Mutating a minibinder against a carboxymuconolactone decarboxylase family protein

The target was a carboxymuconolactone decarboxylase family protein from a Chloroflexota bacterium.

Target sequence: MDSETRKNQLLEKYNRRAIETGMRLQGEFFLRLVHEFDELDPQWTQVWLTWIYDHMYNRRKLDDKTRVLIIIGECVVADEAVQLPNHIRSALRMGATPDEIQEVILQAHIYAGMPRMIKGMRIFRELMRDLGLLNLTDPPFRGDAREPDLAANGPQGGSNG

Starting binder: RRSRREAAARFLDVLEELRRSGPRGGAAARAAIRAFMAGLDPEQQRRFTRLVVRLRDAADDPAAFRREYREIRRETRRLARR

A model of the two together, with the target as the first chain:
């Protein structure tokens, strides 16, 4: 079934603004996701679309880019590896740079710990490699263009010695 | 100018190959994407990144893919004419 037919079928059942918002953020992937949820439980799907895509994402206090960057951080903290690539692509679609996305994932270690941050970073960098965009990111420890002081950690008795 | 047109043509060929083969384009394909993107200023890099993502998201729908491919091709040619 092509995307236009799928969109029209969903618009017979669901709010247009919700469907169009999801398409704006996630492209053709969104229509497949809604269809899958519609097959599982249309009543829940109606609530989900209304709350998230009709209401939450159309609140004006944060723009789309900011909301999706926050969602990426939430995915890392929650160890949500299945949806993380979809939200990374959404952030790029909304105008986030690869460096901004990398920074969000890096920062997530504060509450997620290193293992979840490392897992999210590997997912991110593999996606960037596959898209040919990896050259548009700094290494994780160069976010401000300052080189790590590796010599300060040498055998001379400490970082400042 | 011919070098810019060649880079743009290779960029478009690579995007088409990624659609057919999935994310596993070889090192040469990734190098062609890197070379094209490296010649862009930051705003152009953001624009073409969005276009690549749109094309990738359409990979499973041939009509949507052709629509997005025409768009990124048109934008690439416009850029190459400068």
């Amino acid at each position: 079934m092509d995307s236009e037919t799928r969109k029209n079928q969903l618009l017979e059942k669901y709010n247009r603004r919700a469907i169009e918002t999801g398409m704006r953020l996630q492209g053709e992937f969104f229509l497949r996701l809604v269809h899958e949820f519609d097959e599982l439980d249309p009543q829940w799907t109606q609530v989900w679309l209304t709350w998230i895509y009709d209401h939450m994402y159309n609140r004006r206090k944060l723009d789309d880019k900011t909301r999706v960057l926050i969602i990426i951080g939430e995915c890392v903290v929650a160890d949500e590896a299945v949806q993380l690539p979809n939200h990374i692509r959404s952030a790029l679609r909304m105008g986030a740079t690869p460096d901004e996305i990398q920074e969000v994932i890096l920062q997530a270690h504060i509450y997620a710990g290193m293992p979840r941050m490392i897992k999210g970073m590997r997912i991110f960098r593999e996606l960037m490699r596959d898209l040919g965009l990896l050259n548009l990111t700094d290494p994780p420890f160069r976010g401000d263009a300052r080189e790590p002081d590796l010599a300060a950690n040498g055998p001379q008795g400490g970082s400042n010695g | 100018r011919r070098s810019r047109r060649e880079a743009a043509a290779r960029f478009l060929d690579v995007l088409e190959e990624l659609r057919r083969s999935g994310p596993r384009g070889g090192a040469a394909a990734r190098a062609a994407i890197r070379a094209f993107m490296a010649g862009l200023d930051p705003e152009q890099q953001r624009r073409f990144t969005r276009l690549v993502v749109r094309l990738r998201d359409a990979a499973d729908d041939p009509a949507a893919f052709r629509r997005e491919y025409r768009e990124i091709r048109r934008e690439t040619r416009r850029l190459a004419r400068r």

All structures and binding effects described here were computed, and none was measured.

The first mutant combined Arg50Asp and Arg67Ser, and was predicted to bind far worse than its parent, the starting binder. In the parent, Arg50 on helix 3 lay against the target's Arg93, while Arg67 on helix 4 formed a salt bridge with the target's Glu28. Serine cannot replace that charge pair, and aspartate offers much less surface than arginine. The mutant could not be placed reliably on the target, and either change might have been responsible.

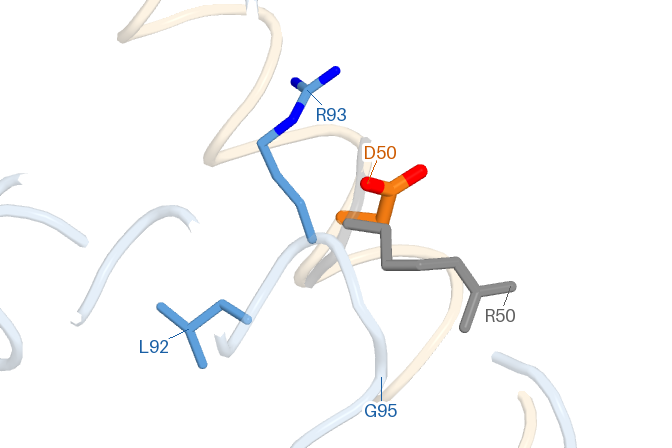
Arg50Asp near target Leu92, Arg93 and Gly95, with the old side chain gray, the new one orange and target residues blue. In every panel, a dashed line is a polar contact in that particular model; the text counts only contacts that most of the models share.

Pro23Ala with Asp57Ser was also expected to reduce affinity sharply. Binder Pro23 sat in a loop with no consistent target contact, whereas Asp57 on helix 3 formed salt bridges with the target's Arg89 and Arg93. No dependable model of the complex emerged. Removing an acid from between those arginines was the likelier cause, although the proline change was not tested alone.

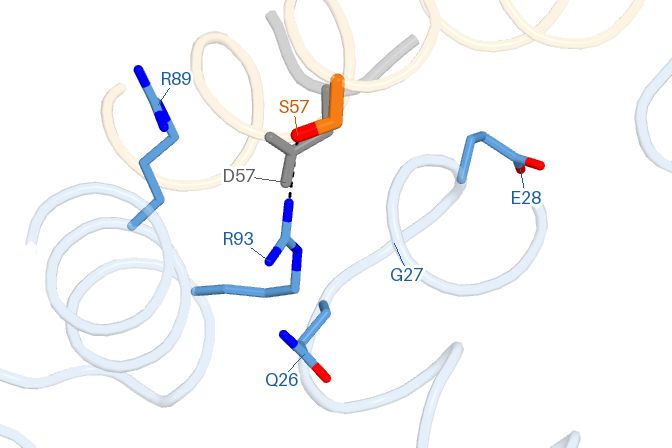
Asp57Ser with target Gln26, Gly27, Glu28, Arg89 and Arg93.

Arg54Asp left predicted affinity about the same. On helix 3, Arg54 had touched the target's Arg93, putting like charges close together, and the aspartate turned this into a salt bridge. However, binder Asp60 lost its salt bridge with target Arg32. The gain and loss may have cancelled, and the parent was kept.

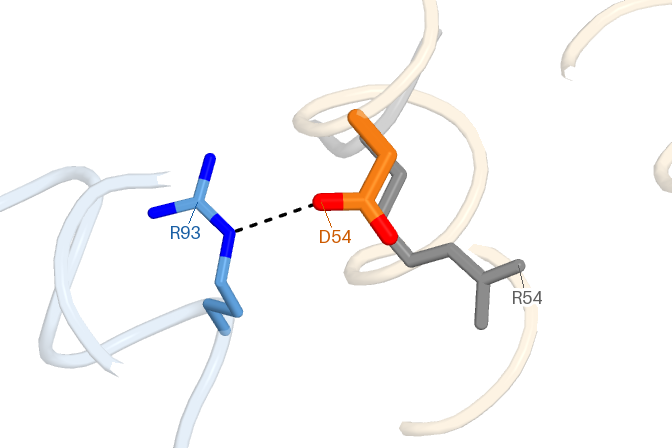
Arg54Asp beside target Arg93.

The Gly26Asp and Arg56Met mutant scored below the parent. Binder Gly26 was a loop residue without a regular target contact, and Arg56 on helix 3 rested against the target's Leu131. Methionine might seem a natural partner for leucine, but the mutant's binding mode was uncertain. Losing the charge at 56 or restricting the loop by replacing its glycine could each have contributed.

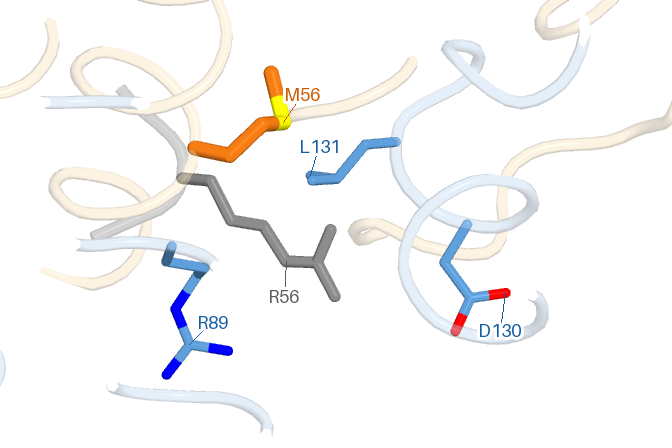
Arg56Met near target Arg89, Asp130 and Leu131.

With Arg56Lys, predicted binding was essentially unchanged. Lysine kept the contact with target Leu131, and binder Met37 gained one with target Leu136. Like arginine, lysine has a long hydrocarbon stem and a positive tip, which probably explained why it could stand in. The mutation was not carried forward.

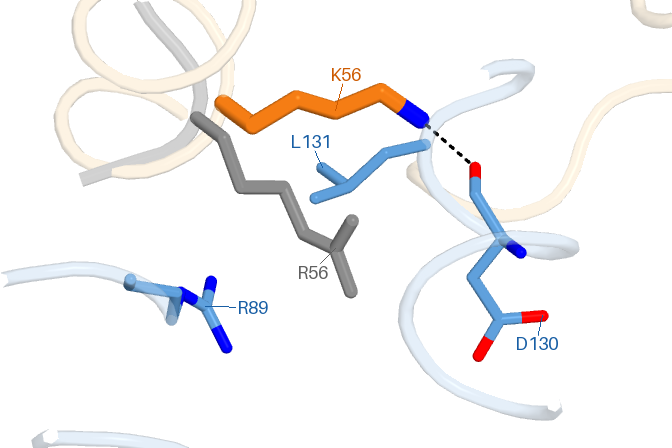
Arg56Lys near target Arg89, Asp130 and Leu131.

Val53Arg was predicted to impair binding severely. Val53 on helix 3 had nestled against the target's Arg89 and Leu92, and the mutant had no convincing docked arrangement. A long, positive side chain plausibly crowded this spot and was repelled by the target's arginines.

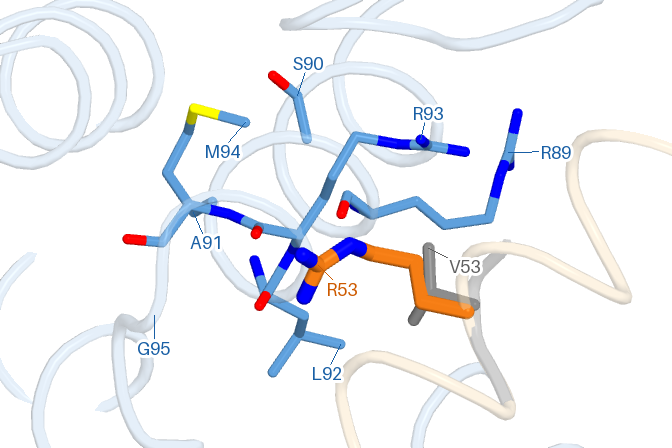
Val53Arg, laid onto the parent's pose, with target residues Arg89 through Gly95.

Predicted affinity was far lower for Pro23Asn with Val53Trp. Again the binder could not be positioned with confidence. Tryptophan is uncharged, so taken with the arginine result, this suggested that the space beside target Arg89 and Leu92 was too small for a bulky residue. The accompanying change in the binder's loop left that inference less certain.

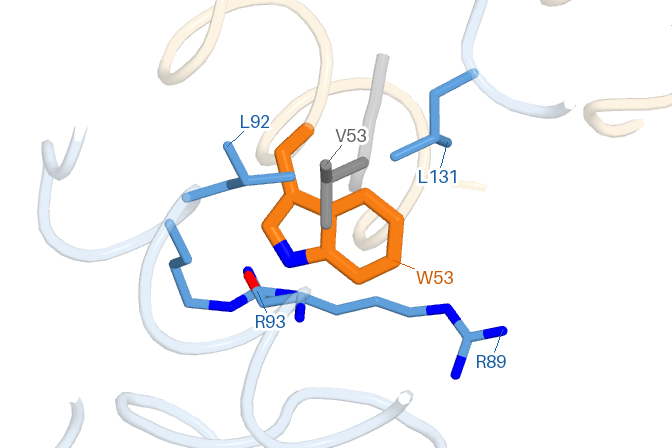
Val53Trp among target Arg89, Leu92, Arg93 and Leu131.

Pro23Lys together with Gln45Lys was predicted to bind worse. Gln45 on helix 3 had lain against the target's Leu136, and a charge may have been unwelcome beside that nonpolar side chain. The mutant gave no trustworthy complex to check this against. Every mutant so far that replaced binder Pro23 had scored below the parent, but each also changed an interface residue, so the proline's importance remained open.

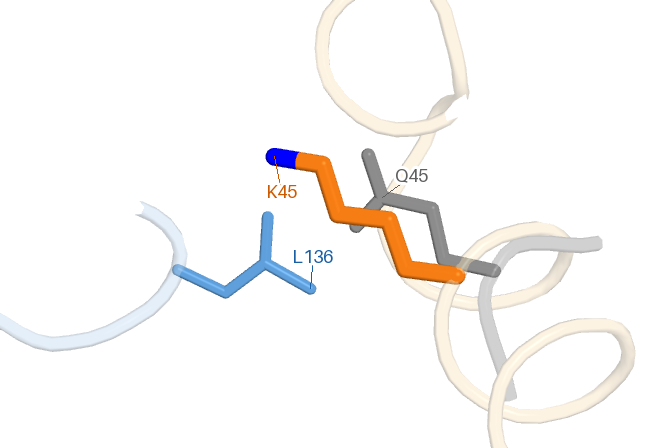
Gln45Lys beside target Leu136.

Arg56Leu, on its own, was expected to reduce affinity greatly. The parent's contact with target Leu131 gave way to an unresolved binding mode. Since lysine had been tolerated and the methionine mutant had scored lower, position 56 appeared to need reach, positive charge or both, perhaps because the target's Asp130 was nearby. Matching a leucine with another leucine was not enough.

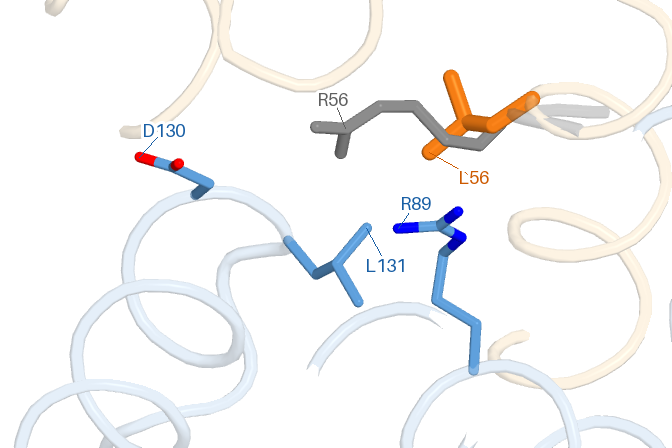
Arg56Leu near target Arg89, Asp130 and Leu131.

Thr49Ile and Glu68His together were predicted to improve binding. Thr49 on helix 3 had touched the target's Leu92, and isoleucine reached Pro98 and Leu133 as well. It keeps threonine's branched shape but replaces the hydroxyl with hydrocarbon, which suits such a nonpolar patch. On helix 4, Glu68 had made no lasting contact, whereas histidine formed a hydrogen bond with target Glu28.

Elsewhere, binder Arg34 gained a backbone hydrogen bond with target Gly132 while losing contact with Asn135. Binder Met37 reached target Leu136, and binder Asp61 no longer sat close to the like charge of Glu28. Neither mutation could be credited alone, and both went into the new parent.

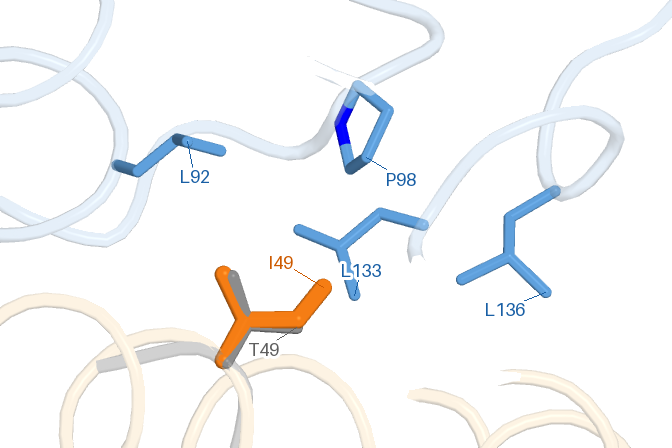
Thr49Ile with target Leu92, Pro98, Leu133 and Leu136.

Arg46Leu scored about level with this parent. Leucine touched the target's Thr97 just as the arginine on helix 3 had, and binder Ile49 added a contact with target Leu136. The positive charge at 46 therefore seemed dispensable, but with no clear gain the arginine stayed.

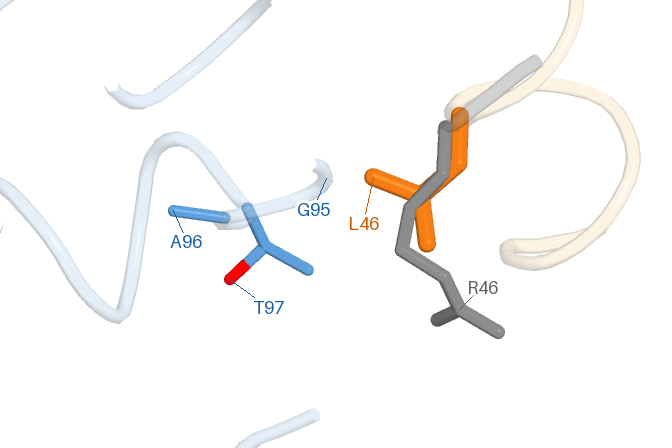
Arg46Leu beside target Gly95, Ala96 and Thr97.

For Ala38Phe, predicted affinity was much lower. Ala38 on helix 2 had only grazed the target's Leu136, which might have suggested a gap to fill. With phenylalanine there, no reliable pose was found. The ring may have been too large, colliding with the target or disturbing the binder's own helices.

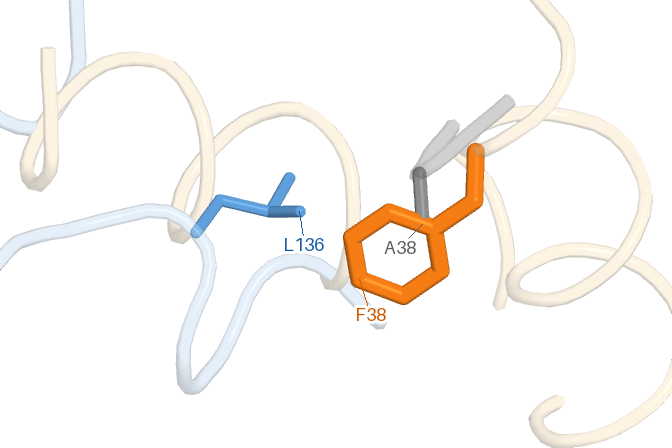
Ala38Phe, laid onto the parent's pose, beside target Leu136.

The Arg30Ala and Ala64Val pair was predicted to impair binding. Arg30 on helix 2 had lain along the target's Arg129 and Asp130, despite sharing Arg129's charge, while alanine only brushed Gly132. On helix 4, valine kept Ala64's contact with target Glu28, but binder His68 lost its hydrogen bond to that glutamate. Relieving the repulsion apparently did not make up for the lost contacts, though the two mutations were not separated.

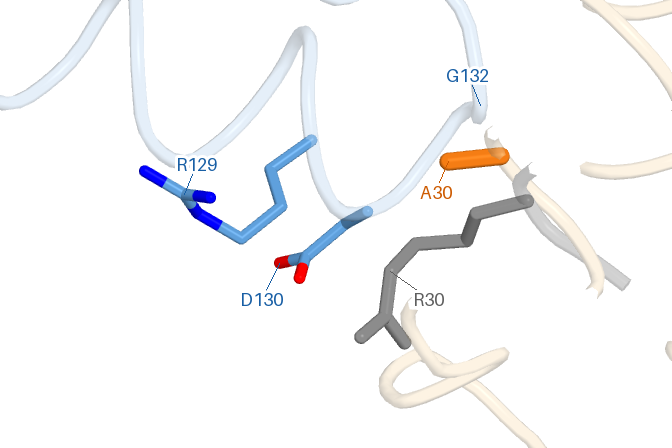
Arg30Ala near target Arg129, Asp130 and Gly132.

Arg34Tyr scored far below the parent. Arg34 on helix 2 had made a backbone-to-backbone hydrogen bond with the target's Gly132, and the mutant had no well-defined position on the target. Tyrosine has the same backbone, so that contact alone did not explain the result. Possibly its rigid ring prevented the close approach that a flexible arginine allowed.

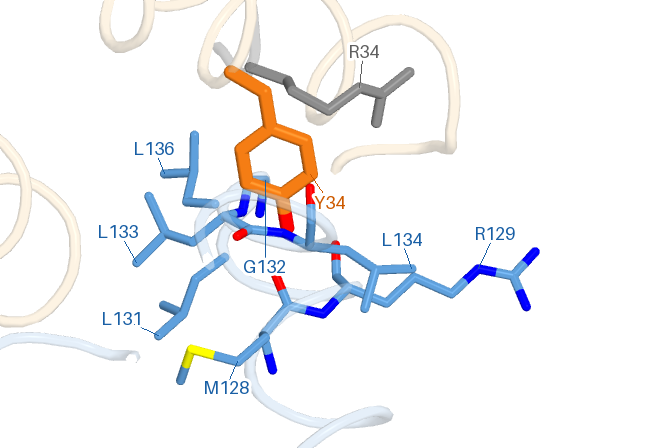
Arg34Tyr, laid onto the parent's pose, near target Met128, Arg129, Leu131, Gly132, Leu133, Leu134 and Leu136.

Arg50His was expected to enhance affinity. Where arginine had simply leaned on the target's Arg93, histidine formed a hydrogen bond with that residue's backbone. A compact, mostly neutral hydrogen-bonding ring plausibly suited this positive surface better. Binder Arg34 also regained contact with target Asn135 and made a backbone hydrogen bond to it, and binder Ile49 reached target Leu136. Binder Arg30 stopped lying against target Arg129, and binder Arg54 no longer had a close like-charge encounter with Arg93. This mutant became the parent.

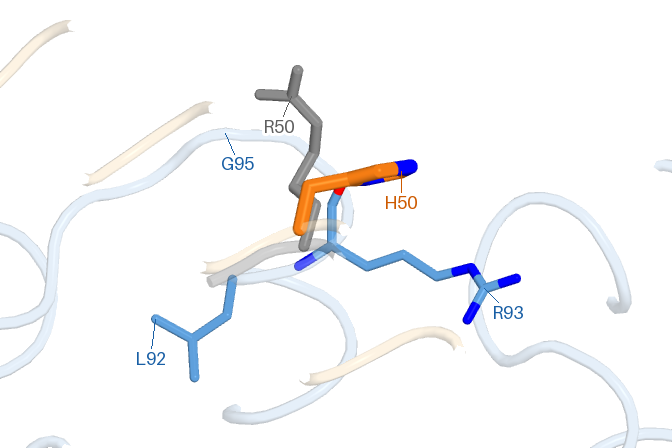
Arg50His with target Leu92, Arg93 and Gly95.

Gly25Met with Arg54Ile was predicted to bind better than that parent. Binder Gly25, in the loop, had no persistent target contact, but methionine extended to the target's Leu131, which binder Ile33 now touched too. Position 54 only skimmed target Arg93, before and after the change. Binder Arg56 lost a salt bridge it had been making with target Asp130. Extra nonpolar cover for Leu131 was a plausible source of the gain, though removing a positive charge near Arg93 may also have helped. Both mutations were kept.

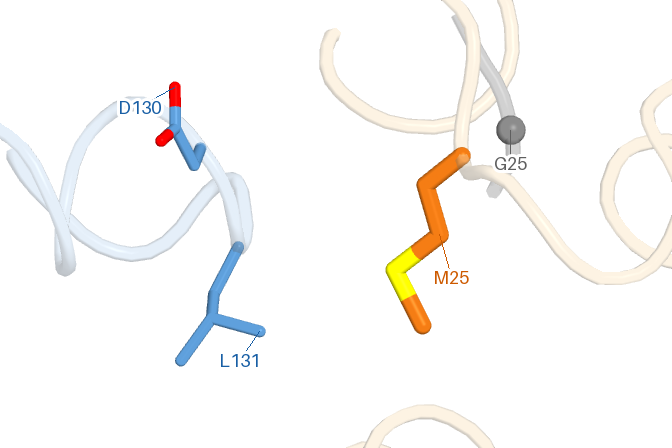
Gly25Met near target Asp130 and Leu131.

That mutant was the best design overall, carrying Gly25Met, Thr49Ile, Arg50His, Arg54Ile and Glu68His. It was predicted to bind far better than the starting binder, and its interface was modelled with confidence.

Final binder: RRSRREAAARFLDVLEELRRSGPRMGAAARAAIRAFMAGLDPEQQRRFIHLVVILRDAADDPAAFRRHYREIRRETRRLARR

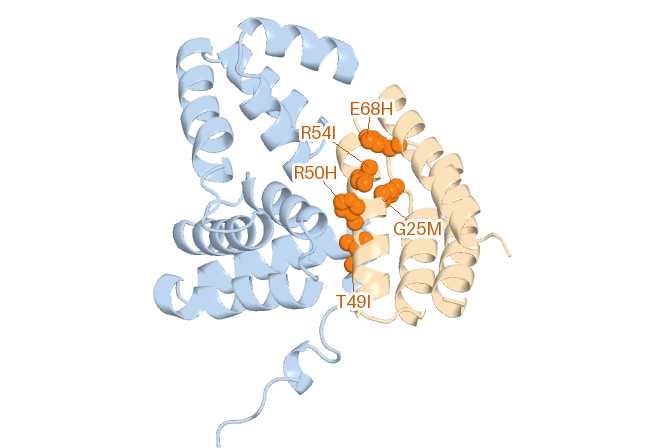
The final complex, with the target pale blue, the binder pale orange and side chains that differ from the start as orange spheres.

Taken together, the predictions favored well-fitted nonpolar side chains over the target's leucines. Binder Ile49 lay against target Leu92, Pro98, Leu133 and Leu136, with Met37 sharing the last two, while Met25 and Ile33 covered Leu131. Position 53 did best as the compact valine beside target Arg89 and Leu92.

Around the target's charged residues, the predictions favored polar partners on the binder. These were Asp57 for target Arg89 and Arg93, His50 for the backbone of Arg93, Asp60 for Arg32, and Arg67 and His68 for Glu28. Several of these preferences rested on paired mutations, and Asp60 was never varied. Binder position 56 suited a long, positive residue, arginine or lysine, and the arginines at 30 and 34 appeared worth keeping. Positions 46 and 54 were more forgiving.

The changes to avoid, on these predictions, were bulky residues at binder positions 38 and 53, tyrosine at 34 and leucine at 56, and probably also the loss of the salt bridges at 57 and 67.